Sequence variants of a nanobody designed against the SurA PpiC domain

The starting design is a nanobody (VHH) of 122 residues that cannot be placed with confidence on its target, the PpiC domain of the chaperone SurA from Methylococcus capsulatus. All structures and binding changes are computed for each variant rather than measured.

Target sequence: LTKTHVRHILIRPNEVLSDEDAKNKLLALKTRIENGDDFAELARGHSDDKGSAIKGGDLGWVKPGALVPPFEEAMNALDENQLSDPVQTQFGWHLIQVLE

Starting design: EVQLVESGGGLVQPGGSLRLSCAASGFTFSTYYMGWFRQAPGQEREFVAWIAWDGSETYYSDSAKGRFTISRDNAKNTVYLQMNSLKPEDTGVYFCAKTATILAVNSDEISWGQGTQVTVSS

Backbone model:
């Protein structure tokens, strides 16, 4: 079983930011990254997961079974350097990228 | 060696309060998420709360929201759980947890304490 190197950006819905707004914010960030903006800088500026945000969203190398199922399922479906669509977990909405 | 030592558990009546503490050593406390999980007899360990390393963000399970407050004191390498309005269904062993990511659920990446028993009973 191999570890996966992964990073993410978390956007948490709140009283002024709906689930749909959080998803759309992530889609906008995805487009910016696809157009050349730096994932790590956007994570530092936008991610609500402060533990990884200061590391550019980097979660390090993770083993199979280590992460919440919706995140891990989406992560395992990605090719190297591919950006996910928005993925919902109990913590909010995630944009995921596998680095390997 | 990482050590997480919980204290503050006990027997309390419904509606009562308890404050749990977790003393941490063997790692750079201020670079990790800290949190609490709980386990009732015959049940899987369940998430209660996480707190970011600088205390600026907190995350709670649905059952904990509004009743429990997680906090940390990085100068004392200690994380706390203030539990108010306790119910019988809050009964269980409460475990202090350390992780680099809030996404971890069942992995070697979570370090666990030994647990402290909380019993809510008339």
């Amino acid at each position: 079983l191999t570890k996966t190197h992964v990073r993410h950006i978390l956007i948490r819905p709140n009283e002024v930011l709906s689930d749909e707004d959080a998803k759309n914010k992530l889609l906008a960030l995805k487009t910016r990254i696809e157009n050349g903006d730096d994932f790590a800088e956007l994570a530092r500026g936008h991610s609500d997961d402060k533990g990884s945000a200061i590391k550019g969203g980097d979660l390090g190398w993770v083993k199979p079974g280590a992460l919440v199922p919706p995140f891990e399922e989406a992560m395992n479906a990605l090719d190297e350097n591919q950006l996910s669509d928005p993925v919902q977990t109990q913590f909010g909405w995630h944009l995921i990228q596998v680095l390997e | 060696e990482v050590q997480l030592v919980e204290s503050g558990g006990g027997l309390v009546q419904p509606g009562g309060s308890l404050r749990l503490s977790c003393a941490a050593s063997g790692f750079t406390f201020s670079t990790y998420y800290m949190g609490w999980f709980r386990q009732a007899p015959g049940q899987e360990r369940e998430f209660v709360a996480w707190i970011a390393w600088d205390g600026s963000e907190t995350y709670y399970s649905d059952s904990a929201k509004g009743r429990f407050t997680i906090s940390r004191d990085n100068a004392k390498n200690t994380v706390y759980l203030q539990m108010n309005s306790l119910k019988p269904e809050d009964t269980g062993v409460y475990f202090c947890a350390k992780t680099a990511t809030i996404l971890a659920v069942n992995s070697d990446e979570i370090s666990w304490g030994q647990g402290t028993q909380v019993t809510v009973s008339s």

Numbering is sequential along each chain and follows no antibody scheme. Each trial edits the best variant so far, called the working design, and is compared with it.

Trial 1 makes N106W in CDR3, where the asparagine has no assignable partners. The predicted effect on binding is unfavorable, and the edit is dropped. The pose remains uncertain, so contacts cannot explain the result.

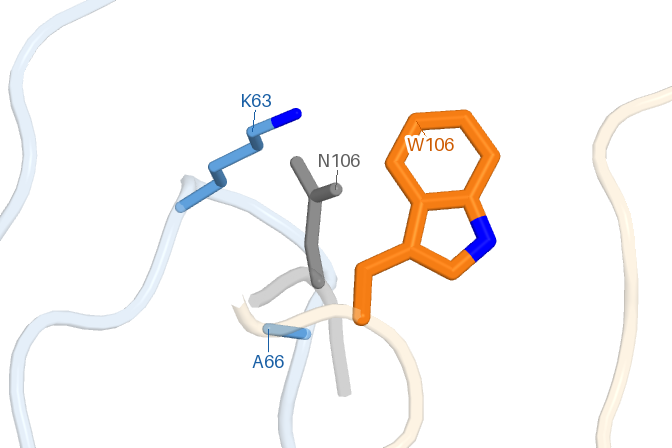
N106W near target K63 and A66, with the old binder laid onto the new pose, the old side chain gray, the new one orange and target residues blue. Here and below, any dashes link polar atoms that lie close in one sampled model; the discussion ignores those that don't recur across predictions.

Trial 2 makes D108T, removing a CDR3 charge whose contacts are likewise unknown. This variant is predicted to underperform the working design, so D108 stays. Again, no reliable placement emerges to suggest why.

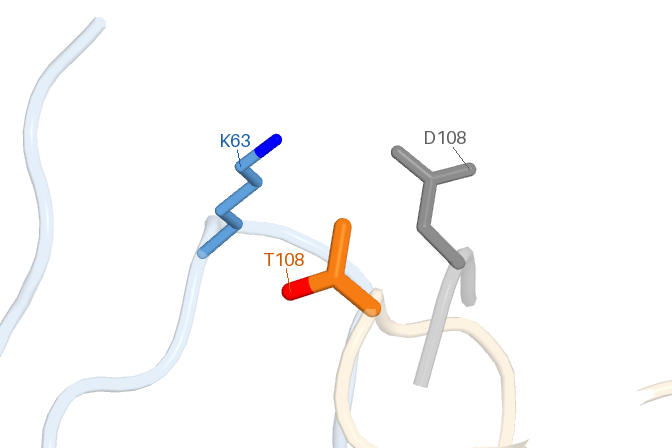
D108T, with target K63.

Trial 3 makes W53L in CDR2, replacing a tryptophan of uncertain position relative to the target. The modelled association improves, and the edit is kept. The binder now adopts a defined pose, with L53 against target loop residues K50 and G51. A smaller hydrophobic group may fit this loop better than the bulky indole.

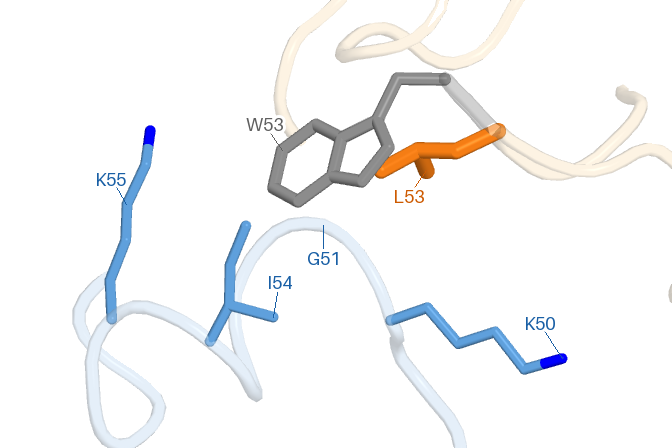
W53L, with target K50, G51, I54 and K55.

Trial 4 makes Y33N in CDR1, where the tyrosine hydrogen-bonds to target D49 and the backbone of target K50. Predicted binding moves downward, and Y33 stays. The pose becomes uncertain, perhaps because asparagine, although able to form hydrogen bonds, lacks the reach and surface of the ring.

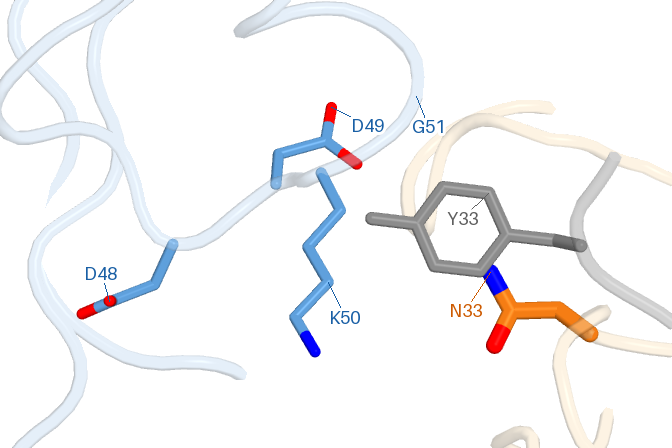
Y33N, with target D48, D49, K50 and G51.

Trial 5 makes L53D, changing the CDR2 leucine that rests on target K50 and G51. The computed verdict is unfavorable, and L53 stays. The binder is no longer reliably placed. Despite the nearby lysine, this position seems better served by compact nonpolar packing than by a negative charge.

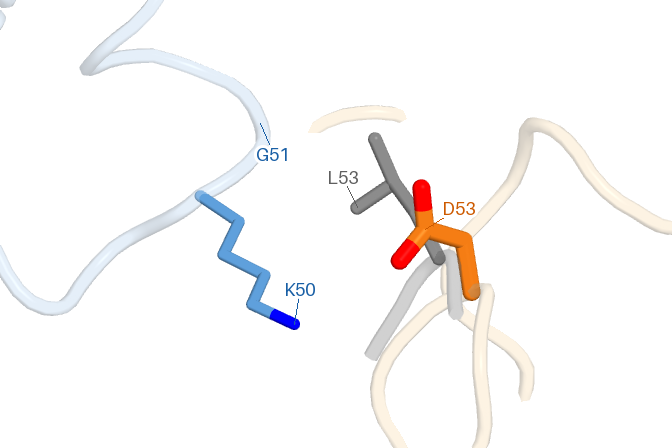
L53D, with target K50 and G51.

Trial 6 makes T99S in CDR3, where the threonine has no consistent contact with the target. The variant is predicted to outperform the working design and replaces it. Serine has no regular partner either, and binder L53 loses its contact with target K50. The contacts do not explain the gain, though removing a methyl group might ease the conformation at the base of CDR3.

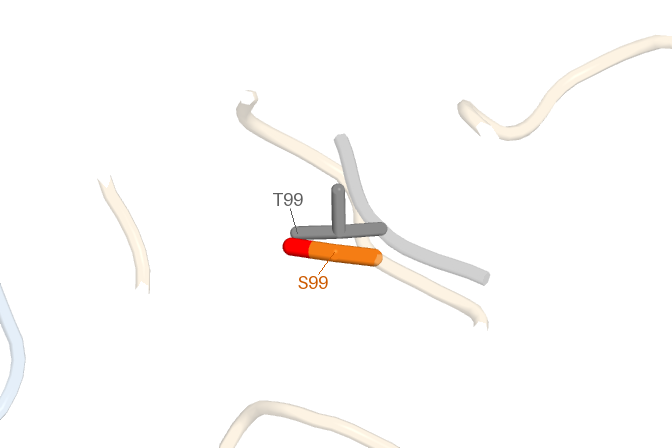
T99S, with no target residue close enough to be drawn.

Trial 7 makes L103Q in CDR3. The leucine forms a main-chain hydrogen bond with the backbone of target V68 and nestles among target F71, F91 and H94. The modelled association deteriorates sharply, and L103 stays. No dependable pose remains, plausibly because a polar amide is costly to bury among these rings.

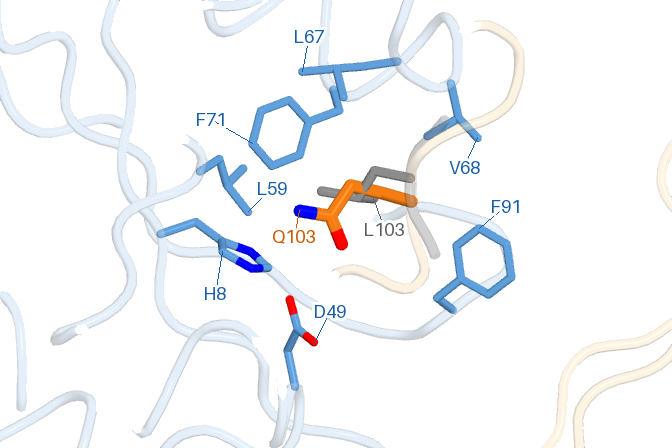
L103Q, with target residues including L67, V68, F71 and F91.

Trial 8 makes W50M in CDR2, where the tryptophan lies against target F91. Predicted binding falls steeply, and W50 stays. The placement becomes doubtful. Methionine is also hydrophobic, but its flexible chain probably cannot replace a broad, rigid ring against the phenylalanine.

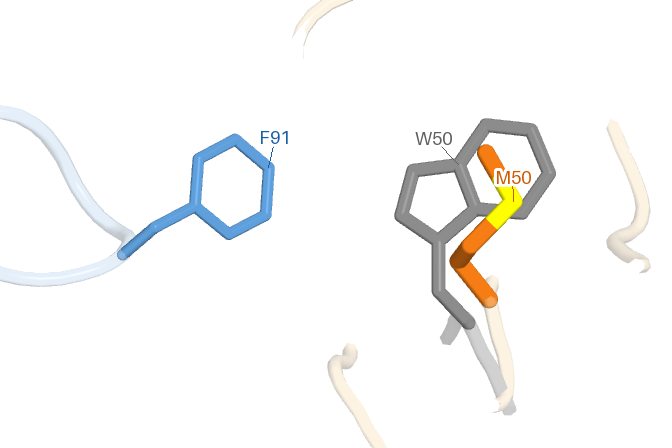
W50M, with target F91.

Trial 9 makes L103Y, again replacing the leucine that touches target F71, F91 and H94 and bonds to the target V68 backbone. The prediction is strongly unfavorable, and the edit is dropped. The binder loses its defined pose, which suggests that tyrosine is too large for this pocket or its hydroxyl too polar.

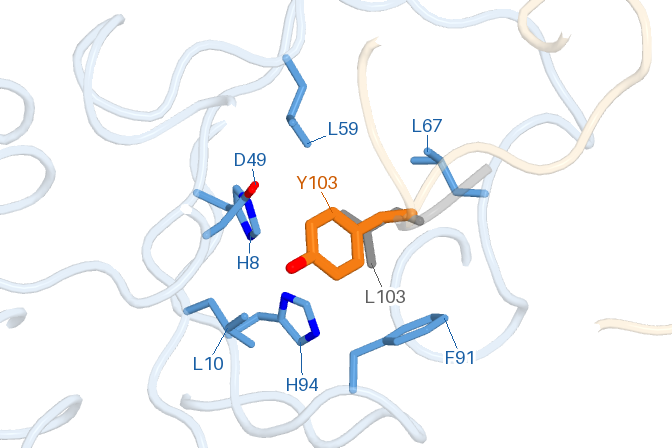
L103Y, with target residues including H8, L10, F91 and H94.

Trial 10 makes E57D in CDR2, where the glutamate forms a salt bridge with target R12. This binder is expected to surpass the working design, and the edit is carried forward. The aspartate pairs with target K50 instead. The shorter side chain may hold the same charge in a better position near these two basic residues.

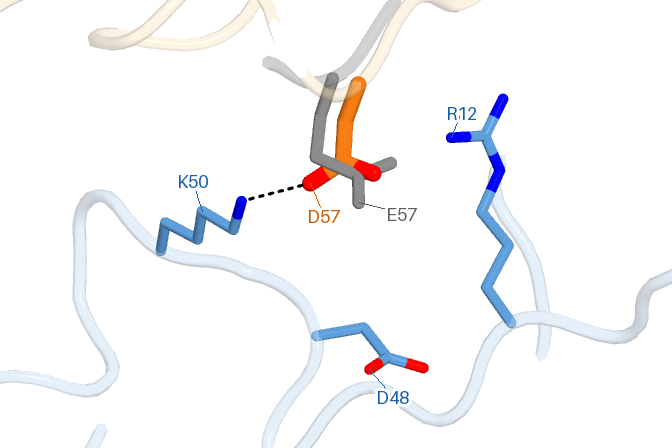
E57D, with target R12, D48 and K50.

Trial 11 makes I102P in CDR3, where the isoleucine leans on target F91. The computed association weakens, and I102 stays. Proline touches the same residue, so the contacts leave the loss unexplained. Its constrained backbone may suit the loop poorly next to binder L103.

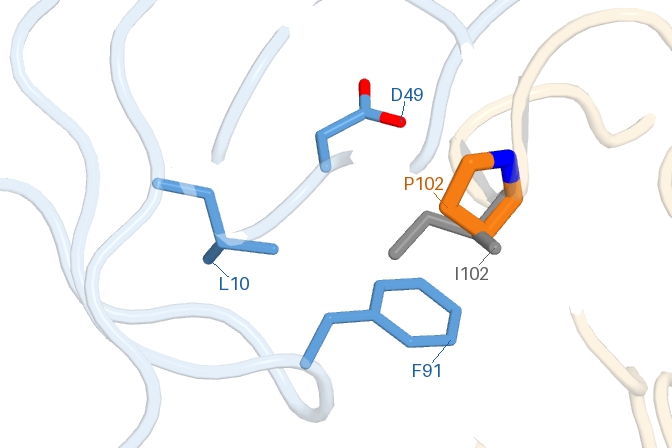
I102P, with target L10, D49 and F91.

Trial 12 makes L103N. In the current working design, the leucine contacts target F71 and F91 and keeps its backbone bond with target V68. Predicted binding drops markedly, and L103 stays. Asparagine preserves the bond and the F71 contact but loses F91. New contacts elsewhere, from binder T101 and I102 to target D49 and from binder D108 to target K63, do not compensate. As with glutamine, an amide appears a poor match for this largely nonpolar pocket.

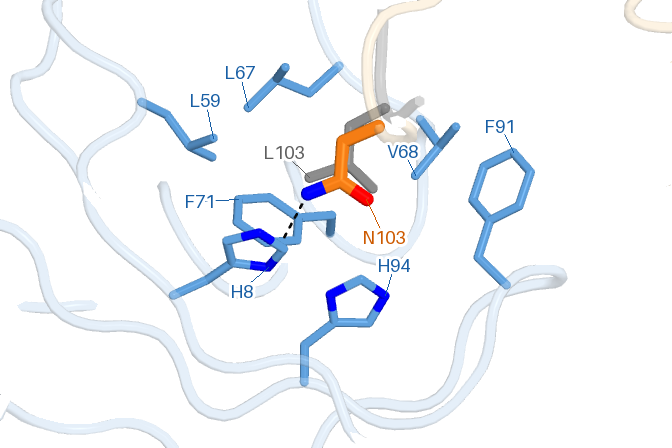
L103N, with target residues including V68, F71, F91 and H94.

Trial 13 makes E109G in CDR3, where the glutamate rests against target A66. The predicted effect is favorable, and the edit is kept. Glycine makes no lasting contact, but binder V105 now packs against target A66 and binder D108 against target K63. Removing the side chain, or freeing the backbone, may let these neighbors settle closer.

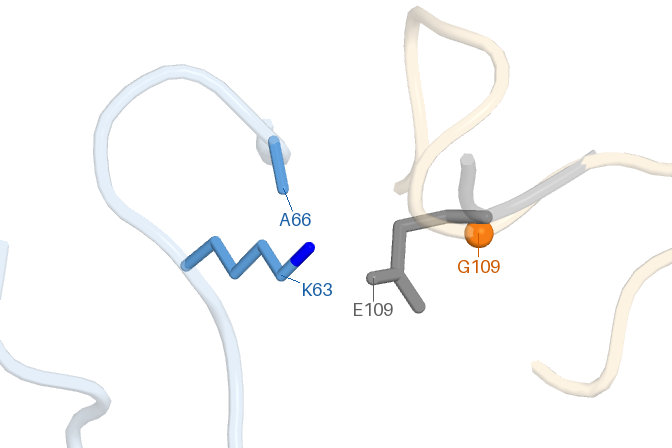
E109G, with target K63 and A66.

Trial 14 makes V105K in CDR3. The valine lies over target A66, L67 and V68 and shares a backbone hydrogen bond with A66. The variant roughly matches the working design in predicted binding and is not adopted. Lysine keeps the bond and lies along target G65, L67 and V68, so its aliphatic stem probably stands in for valine.

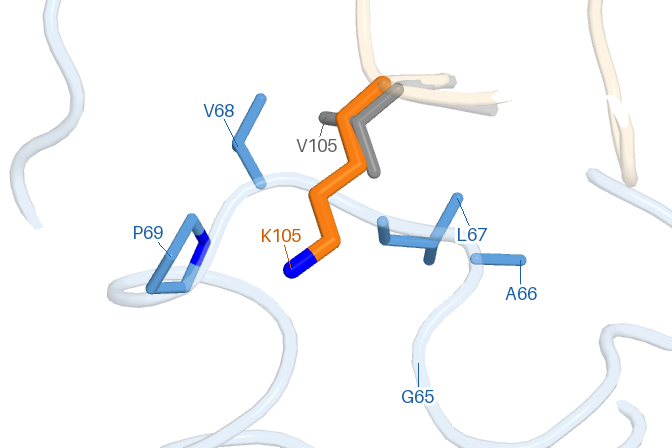
V105K, with target G65, A66, L67, V68 and P69.

Trial 15 makes N106V in CDR3, where the asparagine now hydrogen-bonds to the backbone of target G65. The modelled association worsens greatly, and N106 stays. Valine finds no stable partner, and its side chain cannot form that bond. A small polar group seems preferred, consistent with the earlier result for tryptophan.

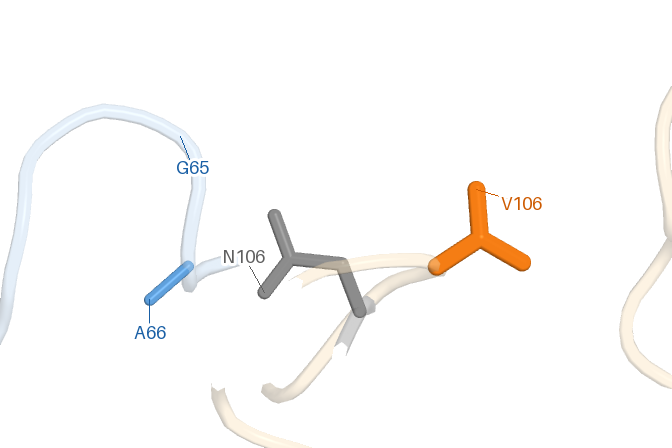
N106V, with target G65 and A66.

Trial 16 makes A104Y in CDR3, where the alanine only grazes target A66 and L67. Predicted binding declines, and A104 stays. Tyrosine packs against target V62, A66 and L67, and binder S107 reaches A66. However, the binder loses the N106 bond to target G65, the V105 packing against target A66 and the D108 packing against target K63. The ring probably gains its contacts by displacing the rest of the loop.

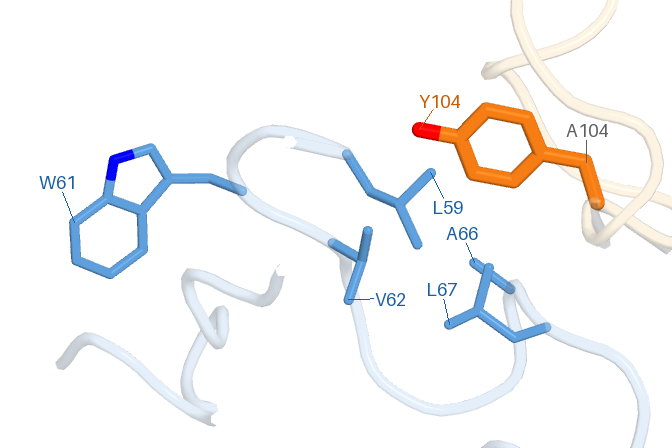
A104Y, with target L59, W61, V62, A66 and L67.

Trial 17 makes Y59E in CDR2, where the tyrosine sits against target R12 and F91. The computed verdict is heavily unfavorable, and Y59 stays. The binder can no longer be placed reliably. Glutamate could in principle pair with the arginine, but that apparently cannot replace a ring covering both residues.

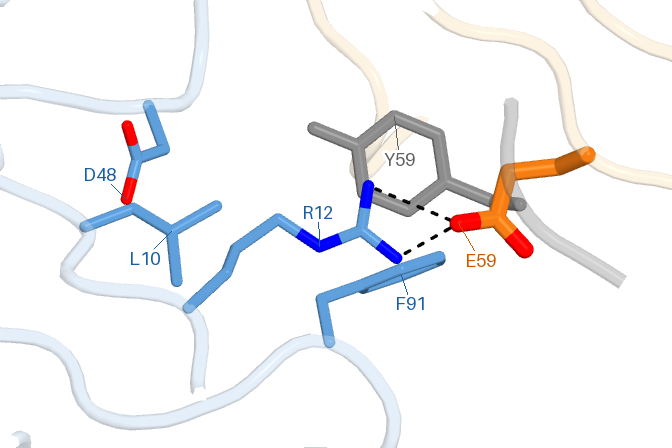
Y59E, with target L10, R12, D48 and F91.

Trial 18 makes Y33F in CDR1. The tyrosine now hydrogen-bonds to target D49 and the backbones of target K50 and G51, and also rests on G51. The variant is predicted to bind about as well as the working design, which is retained. Phenylalanine keeps only the packing, and binder L53 loses contact with target G51. Taken with Y33N, this suggests that the ring matters more than the hydroxyl.

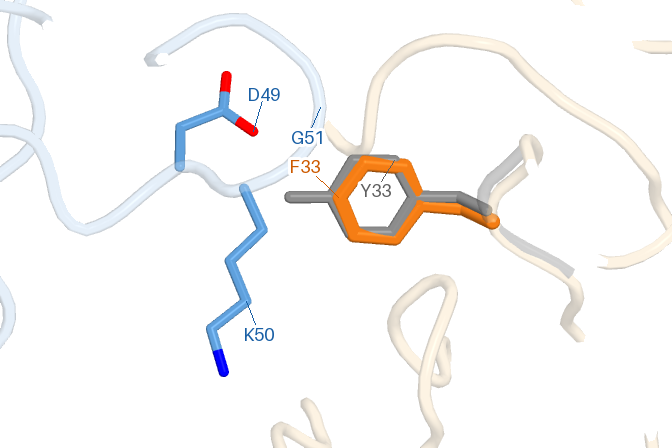
Y33F, with target D49, K50 and G51.

The best design overall carries W53L+E57D+T99S+E109G. It is predicted to bind far better than the start, and its interface is modelled with confidence.

Final design: EVQLVESGGGLVQPGGSLRLSCAASGFTFSTYYMGWFRQAPGQEREFVAWIALDGSDTYYSDSAKGRFTISRDNAKNTVYLQMNSLKPEDTGVYFCAKSATILAVNSDGISWGQGTQVTVSS

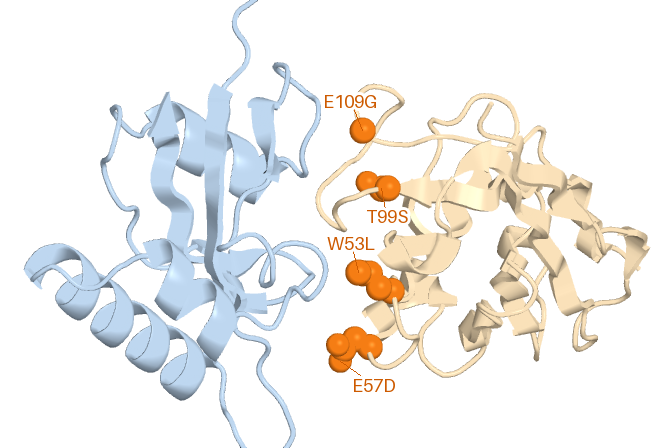
The whole final complex, with the target pale blue, the binder pale orange and the side chains that differ from the start as orange spheres.

For this target, the predictions favor a hydrophobic core built around target F91. Binder position 103 is best filled by leucine, which sits among target F71, F91 and H94. The aromatic binder residues W50 and Y59 also meet F91, as do I102 and the untested framework residue F47. Alongside, binder L103 and V105 pair their backbones with target V68 and A66, and the N106 amide bonds to target G65. Small residues are favored at binder positions 99, 104 and 109, and binder D108 forms a salt bridge with target K63.

At the polar edge, the predictions favor an aromatic ring at binder position 33 and leucine at 53, both against target G51. They also favor aspartate at 57, which bridges both target R12 and K50 in the final model. Lysine at 105 and phenylalanine at 33 are tolerated. The binder changes to avoid are amides or tyrosine at 103, loss of the rings at 33, 50 or 59, tryptophan or aspartate at 53, proline at 102, bulk at 104, hydrophobic residues at 106 and threonine at 108.